The target is a cupin from Burkholderiales, possibly a single domain of a larger protein. The site lies mostly on its strands, with adjoining loops and a little helix, and mixes charged and hydrophobic side chains.

Target sequence: MDIEAFKRKLIADGYLEIVEKTIEPNHVIDLHSHPYDVRALVLAGSATIACSGEAPRVYQAGDILEVEAGREHTEHYGPDGYSFLVGRRHRG

The binder is an antibody Fv, numbered sequentially along each chain.

Starting design: VH: EVQLVESGGGLVKPGGSLKLSCAASGFTFSLYKLSWVRQSPEKRLEWVAEVSALLGLTYYPDTLTGRFTISRDNAKNTLYLEMTSLRSEDTAMYYCASEKNGREYWGQGTLVTVSA VL: DIVMTQSPSSLAVSVGEKVTMSCRSSQSLLDDFDRKLRLAWFQQKPGQSPKMLIYWASKRDSGVPDRFTGSGSGTDFTLTISSVQAEDLAVYYCKQTLLGPTFGGGTKLEIK

Predicted starting complex, target first:
Amino acid sequence: MDIEAFKRKLIADGYLEIVEKTIEPNHVIDLHSHPYDVRALVLAGSATIACSGEAPRVYQAGDILEVEAGREHTEHYGPDGYSFLVGRRHRG
Amino acid sequence: EVQLVESGGGLVKPGGSLKLSCAASGFTFSLYKLSWVRQSPEKRLEWVAEVSALLGLTYYPDTLTGRFTISRDNAKNTLYLEMTSLRSEDTAMYYCASEKNGREYWGQGTLVTVSA
Amino acid sequence: DIVMTQSPSSLAVSVGEKVTMSCRSSQSLLDDFDRKLRLAWFQQKPGQSPKMLIYWASKRDSGVPDRFTGSGSGTDFTLTISSVQAEDLAVYYCKQTLLGPTFGGGTKLEIK
């Protein structure tokens, strides 16, 4: 995935808070939700994300993660941590 | 042993330009977010620039946007700060800092004095 | 910008005494991406550069003595030194790293 193309698509789709983030190895976030949409391109490491009602999915470099506002999910981060370029989109 | 060594400070007249360097060793440079932080003679600490680890995205406080440029050269393990249109209020000790997973390492600083 | 307010600006204590200093932020420092509190404490001894003591509000950096404890939530944070030593003479700064980083004005600790 071309990074600049991904950033342009984020902006075009209203994901205007764009930041590079890194999560520490083996981090766990229990079931939760957030009031904004998230779209992320994985740059390095891995994460297992389980949205309610769906099987867990492993995300690795090159994968795109999307979690909509209000969607409950859990997050389990891999032994090499997780780095990603992420946009947030707020609903009014 | 983690080391961050700043250089390039000195005396500059108002309106002048200066380029600071920070040589890093003892850690995998490309995996760390890097920043410049300055400390005024009154001991106030102020962040002046940041560059992300993997993508090299740059961020600045609004008050400094357009005057300072941060860049990193991962092949040389070196961080830079190019400063232009310098003013007396830019007089400070300039520190190089690295960050990963919340933990930070700071250099010893290089002094920039802007005076007529 | 997130405003960081430290108090007191200075204090003087004897070796062995307990010291508490506070840092308040103008908004919550909880990071929604990893649920970490993005508050750090730094120690700057005379003539030296700042050195990290505490990150994520309560985690001691490597080599930091157990007498240093960070605590707090949301917007109110505390650094406690349980039994002050002579070498703790320093200015202590809090720093938020949730957004563009900002620092408190510092608390100067003097030893009687």

Every structure and binding outcome here is computed; none has been measured. Each mutant is built on, and compared with, the working design, meaning the best one so far.

Does light-chain R35V undermine what the working design already does well?

Prediction: No, it keeps pace. This CDR-L1 arginine rests against target I29, and valine does the same. A small hydrophobic group seems sufficient, with no need for the charge. Without a gain, R35 stays.

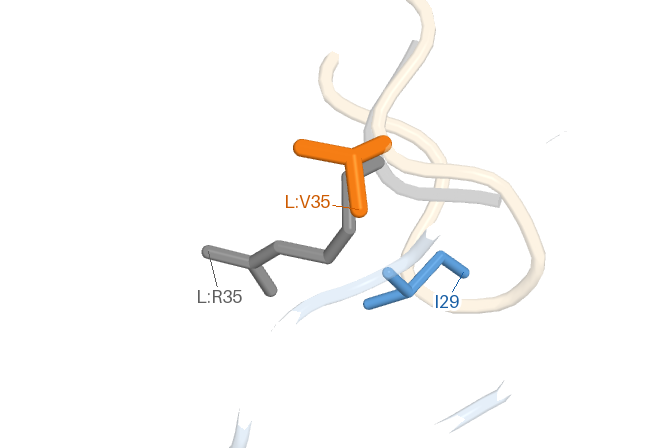
Light-chain R35V beside target I29, with the old side chain in gray, the new one in orange and target residues in blue. Here and below, any dashes link polar atoms that lie close in one sampled model; the text goes by what most predictions agree on, which may be fewer bonds.

Is light-chain F33D harmful or helpful to the complex?

Prediction: Neither; it is roughly neutral. F33, in CDR-L1, lies against target K21, F84, V86 and R88. Aspartate loses V86 but still touches K21 and F84, and forms salt bridges with K21 and R88. Charge pairing appears to offset the lost ring. F33 is retained.

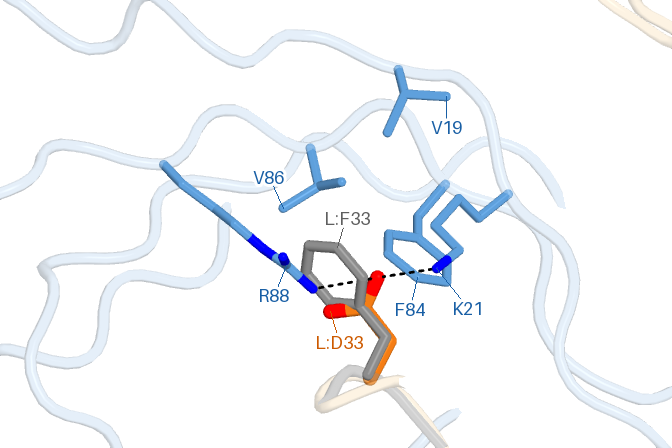
Light-chain F33D with target K21, F84, V86 and R88.

Should light-chain F33R go into affinity maturation?

Prediction: No; it seems to undermine binding severely. No reliable pose emerges. Arginine would bring positive charge toward target K21 and R88, so repulsion is a likely cause. The change is dropped.

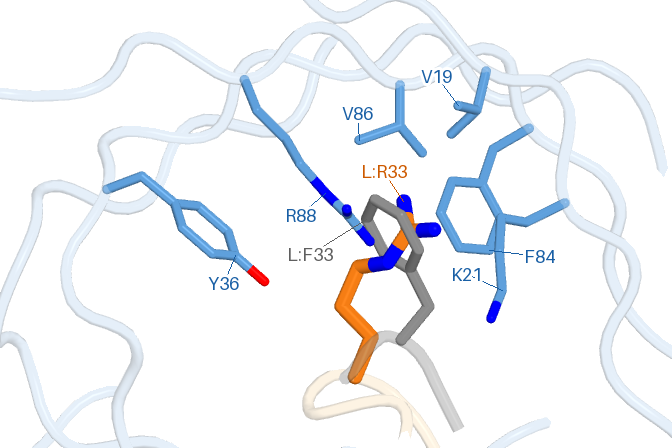
Light-chain F33R near target K21, Y36, F84, V86 and R88.

Is the antibody a worse binder after heavy-chain L55F?

Prediction: Yes, far worse, and its placement becomes uncertain. L55, in CDR-H2, nestles among target I3, E20, L43 and L85, and its backbone hydrogen-bonds to E20. A rigid, bulkier ring may not fit this largely hydrophobic patch. Leucine stays.

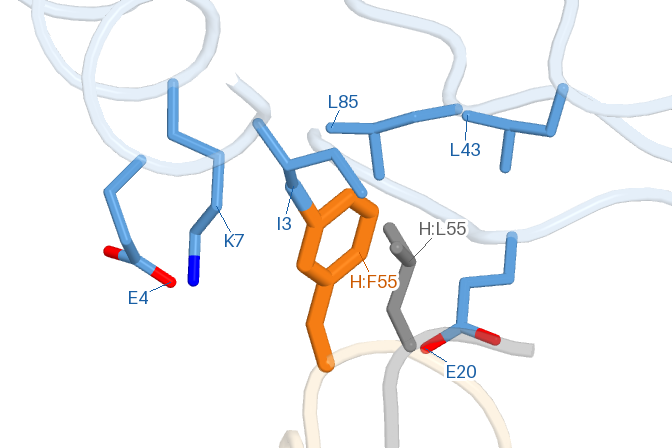
Heavy-chain L55F among target I3, E20, L43 and L85.

Is my colleague right that heavy-chain S52G binds more poorly than the working design?

Prediction: Yes, much more poorly, with no dependable pose. S52, in CDR-H2, touches target E20 and hydrogen-bonds to it. Glycine removes the hydroxyl and may also loosen the loop whose backbone holds E20. Serine stays.

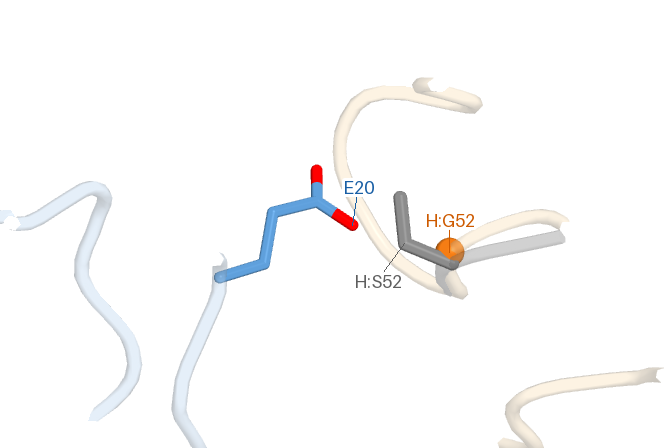
Heavy-chain S52G beside target E20.

Does light-chain W56K undermine the working design's hold on the target?

Prediction: Yes, it weakens it. The CDR-L2 tryptophan lies against target E24. Lysine makes a salt bridge there instead, while heavy-chain N101 loses its contact with E24. Light-chain K36 already pairs with that glutamate, so another charge may be worth less than the broad ring. W56 is retained.

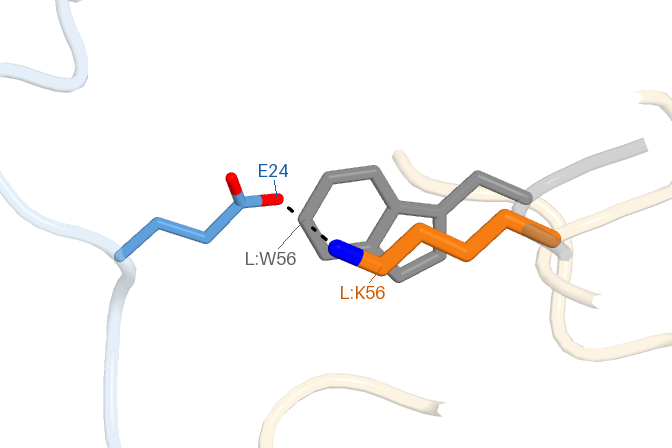
Light-chain W56K beside target E24.

Is heavy-chain L54Y harmful or helpful?

Prediction: Neither; binding is about the same. In CDR-H2, both residues touch target L43 and hydrogen-bond to E20 through the backbone. Tyrosine also reaches A44 and S83, so there seems to be room here, though filling it earns nothing. L54 stays.

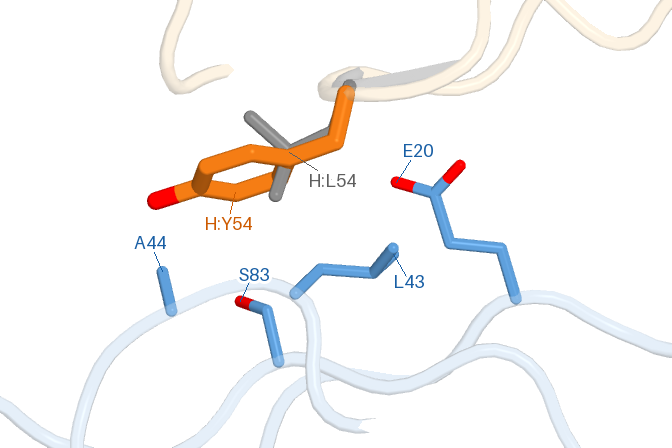
Heavy-chain L54Y with target E20, L43, A44 and S83.

Should light-chain D31L go into the next round of maturation?

Prediction: No; binding seems to suffer greatly, and the complex cannot be placed with confidence. D31, in CDR-L1, forms a salt bridge with target K21. Leucine cannot, and probably leaves that charge less well compensated. Aspartate stays.

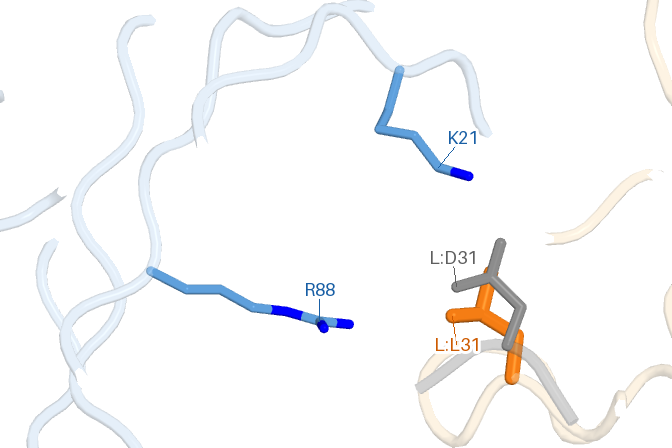
Light-chain D31L, laid onto the earlier design's pose, near target K21 and R88.

Does the antibody bind worse after heavy-chain L57H?

Prediction: Yes, far worse, without a trustworthy pose. This CDR-H2 leucine only grazes target K7 and L85, so its contacts do not explain such a loss. It might support the loop's shape. L57 is retained.

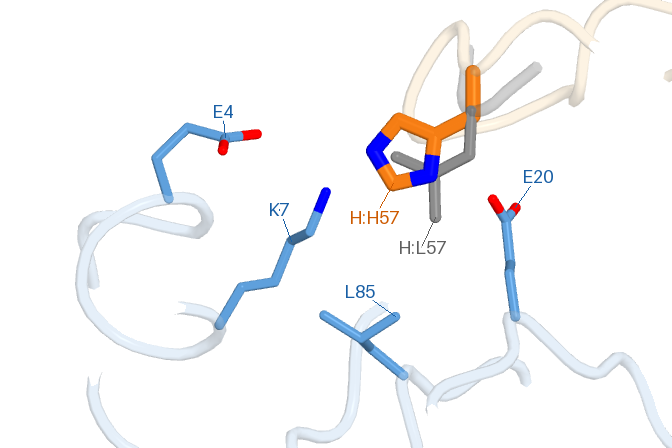
Heavy-chain L57H near target E4, K7, E20 and L85.

My colleague thinks that light-chain D32A together with D34S weakens binding. Is that so?

Prediction: Yes, greatly, and no convincing pose remains. In CDR-L1, D32 hydrogen-bonds to target Y36, while D34 touches I23 and hydrogen-bonds to H27 through the backbone. The pair strips negative charge from a loop facing K21 and R88, but this mutant cannot apportion the blame. Neither change is kept.

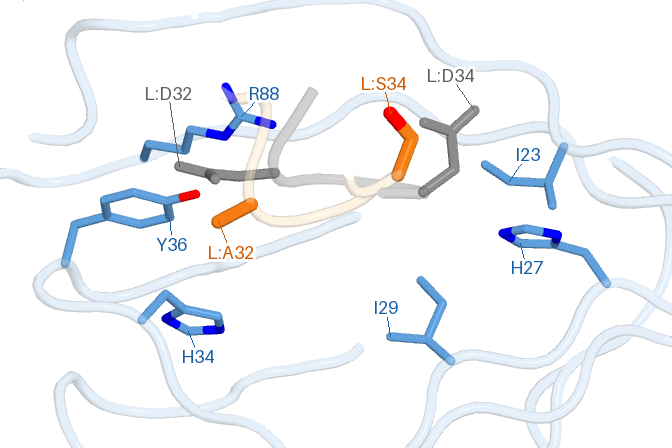
Light-chain D32A and D34S with target I23, H27, H34, Y36 and R88.

Does light-chain D34L undermine the working design?

Prediction: Yes, severely; the pose is no longer well defined. Although D34 touches hydrophobic target I23, leucine is a poor substitute. Its bulk, or the missing carboxylate near target K21, may be responsible. D34 stays.

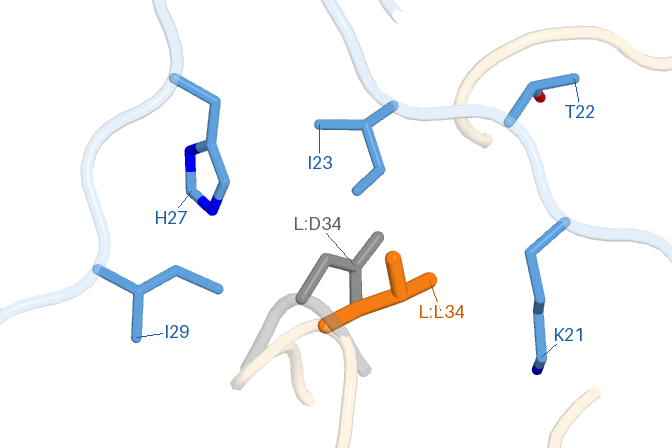
Light-chain D34L near target K21, I23, H27 and I29.

Are heavy-chain A53P and light-chain D61A, taken together, harmful or helpful?

Prediction: Helpful. In CDR-H2, A53 makes a backbone hydrogen bond to target E20. Proline has no amide hydrogen to donate and presses against E20 instead, perhaps also stiffening the loop. Light-chain position 61, in CDR-L2, has no consistent target contact as either residue. Neither change can be credited alone, and both enter the working design.

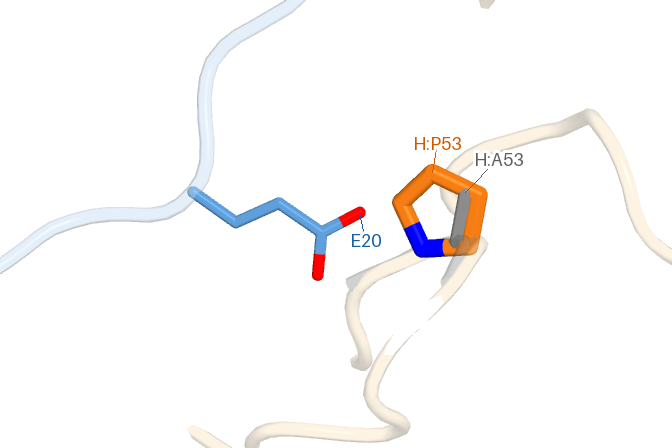
Heavy-chain A53P beside target E20.

Should light-chain D34S, on its own, go into affinity maturation?

Prediction: No; it seems to weaken binding greatly. Serine preserves the backbone hydrogen bond to target H27 but loses the contact with I23. Light-chain R38 also ceases to sit near the like charge of target K21, which evidently is no compensation. The aspartate side chain itself appears to matter, and it stays.

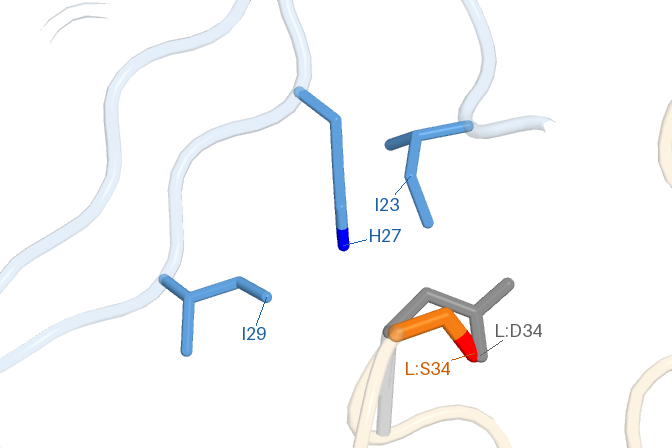
Light-chain D34S with target I23, H27 and I29.

Is the antibody a worse binder after heavy-chain N101Y?

Prediction: No, it binds better. The CDR-H3 asparagine touches only target E24, whereas tyrosine lies along T22, I23, E24 and P25. Its broad ring probably covers more surface where this strand turns into a loop. Y101 joins the working design.

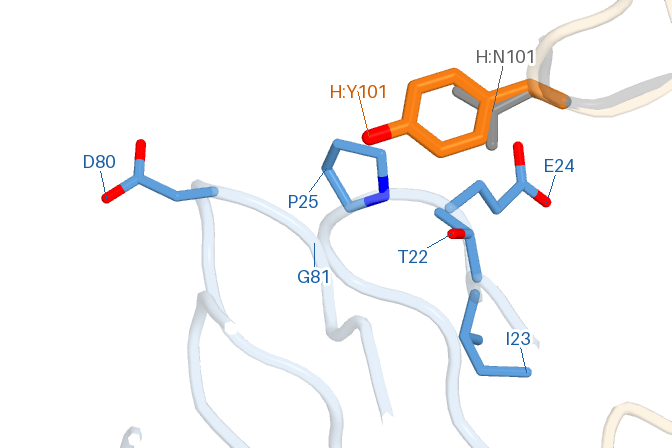
Heavy-chain N101Y with target T22, I23, E24 and P25.

Is it true, as my colleague suspects, that light-chain D34N binds more poorly?

Prediction: Yes, your colleague is right. Asparagine keeps the backbone hydrogen bond to target H27 but loses the I23 contact. Since it is nearly the same size as aspartate, the result suggests that the negative charge matters as well as the shape. D34 is retained.

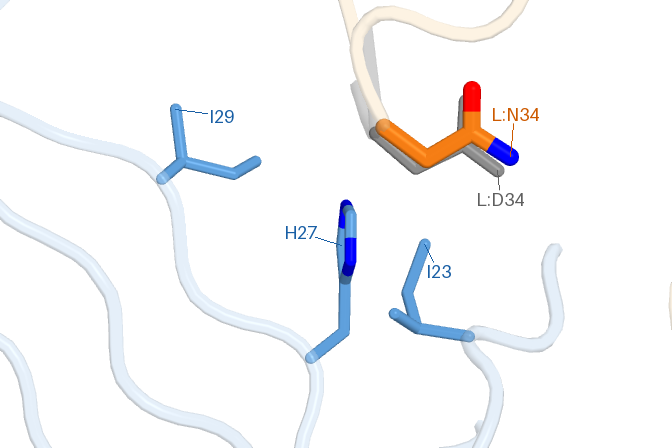
Light-chain D34N with target I23, H27 and I29.

Does heavy-chain S52N combined with light-chain D34V undermine the working design?

Prediction: Yes, badly, leaving no credible pose. Asparagine may disturb the hydrogen bond that serine makes with target E20. Valine removes the carboxylate from the residue beside target I23 and H27. Either could be responsible, and both changes are dropped.

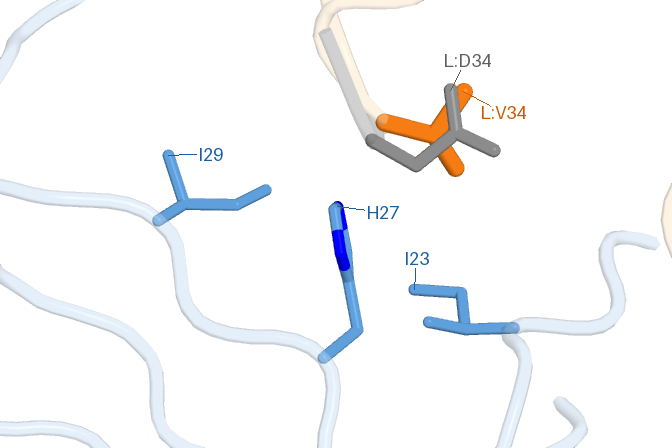
Light-chain D34V near target I23, H27 and I29.

Is light-chain F33E harmful or helpful to the complex?

Prediction: Helpful. Glutamate gives up the ring's contacts with target F84 and V86 but forms salt bridges with K21 and R88. It also lies against Y36, hydrogen-bonds to it, and makes a backbone hydrogen bond with H32. Light-chain D32 trades its bond to Y36 for contact with target H34. Meanwhile, heavy-chain L54 gains contact with E20, and heavy-chain Y59 hydrogen-bonds to the E20 backbone.

Aspartate made the same salt bridges without a gain, so the extra reach of glutamate may be what counts, although the two were tried in different working designs. E33 is carried forward.

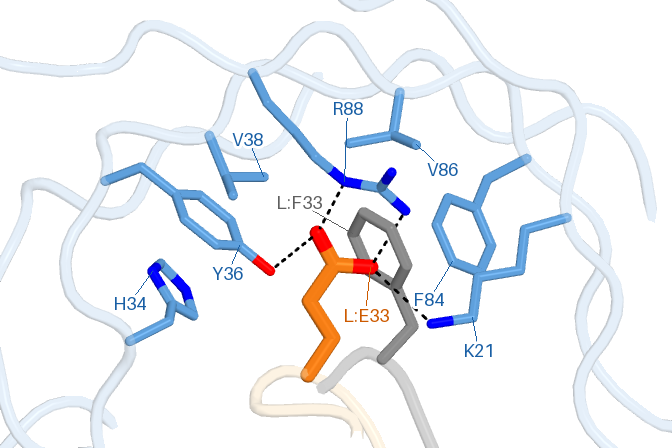
Light-chain F33E with target K21, Y36, F84, V86 and R88.

This mutant is the best design overall, carrying heavy-chain A53P and N101Y with light-chain F33E and D61A. It is predicted to bind far better than the starting design, through a confidently modelled interface.

Final design: VH: EVQLVESGGGLVKPGGSLKLSCAASGFTFSLYKLSWVRQSPEKRLEWVAEVSPLLGLTYYPDTLTGRFTISRDNAKNTLYLEMTSLRSEDTAMYYCASEKYGREYWGQGTLVTVSA VL: DIVMTQSPSSLAVSVGEKVTMSCRSSQSLLDDEDRKLRLAWFQQKPGQSPKMLIYWASKRASGVPDRFTGSGSGTDFTLTISSVQAEDLAVYYCKQTLLGPTFGGGTKLEIK

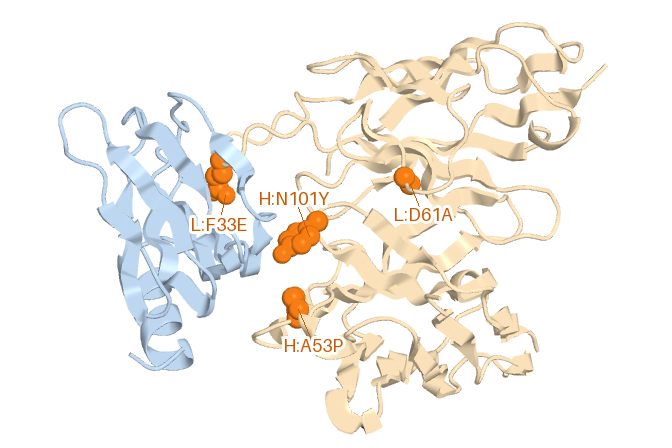
The whole final complex, with the target in pale blue, the binder in pale orange and side chains that differ from the start as orange spheres.

What does this target want from a binder? Around target K21 and R88, the predictions favor an acidic CDR-L1. Light-chain D31, E33 and D34 all pair with K21 in the final model, and E33 also reaches R88 and Y36. They disfavor arginine at light-chain 33, leucine at 31 and every replacement tried at 34, even asparagine.

Around target E20, the predictions favor a close-fitting CDR-H2. That means a small hydrogen-bonding serine at heavy-chain 52, backbone hydrogen bonds from 54 and 55, and leucine at 55 against target I3, L43 and L85. Proline at 53 is favored with the caveat that it arrived alongside light-chain D61A. Glycine at heavy-chain 52, phenylalanine at 55 and histidine at 57 are best avoided.

Along target T22 to P25, the predictions favor aromatic rings, with tyrosine at heavy-chain 101 and tryptophan rather than lysine at light-chain 56, while light-chain K36 supplies the salt bridge to E24. Light-chain 35 and heavy-chain 54 appear more forgiving, accepting valine and tyrosine respectively with little predicted effect.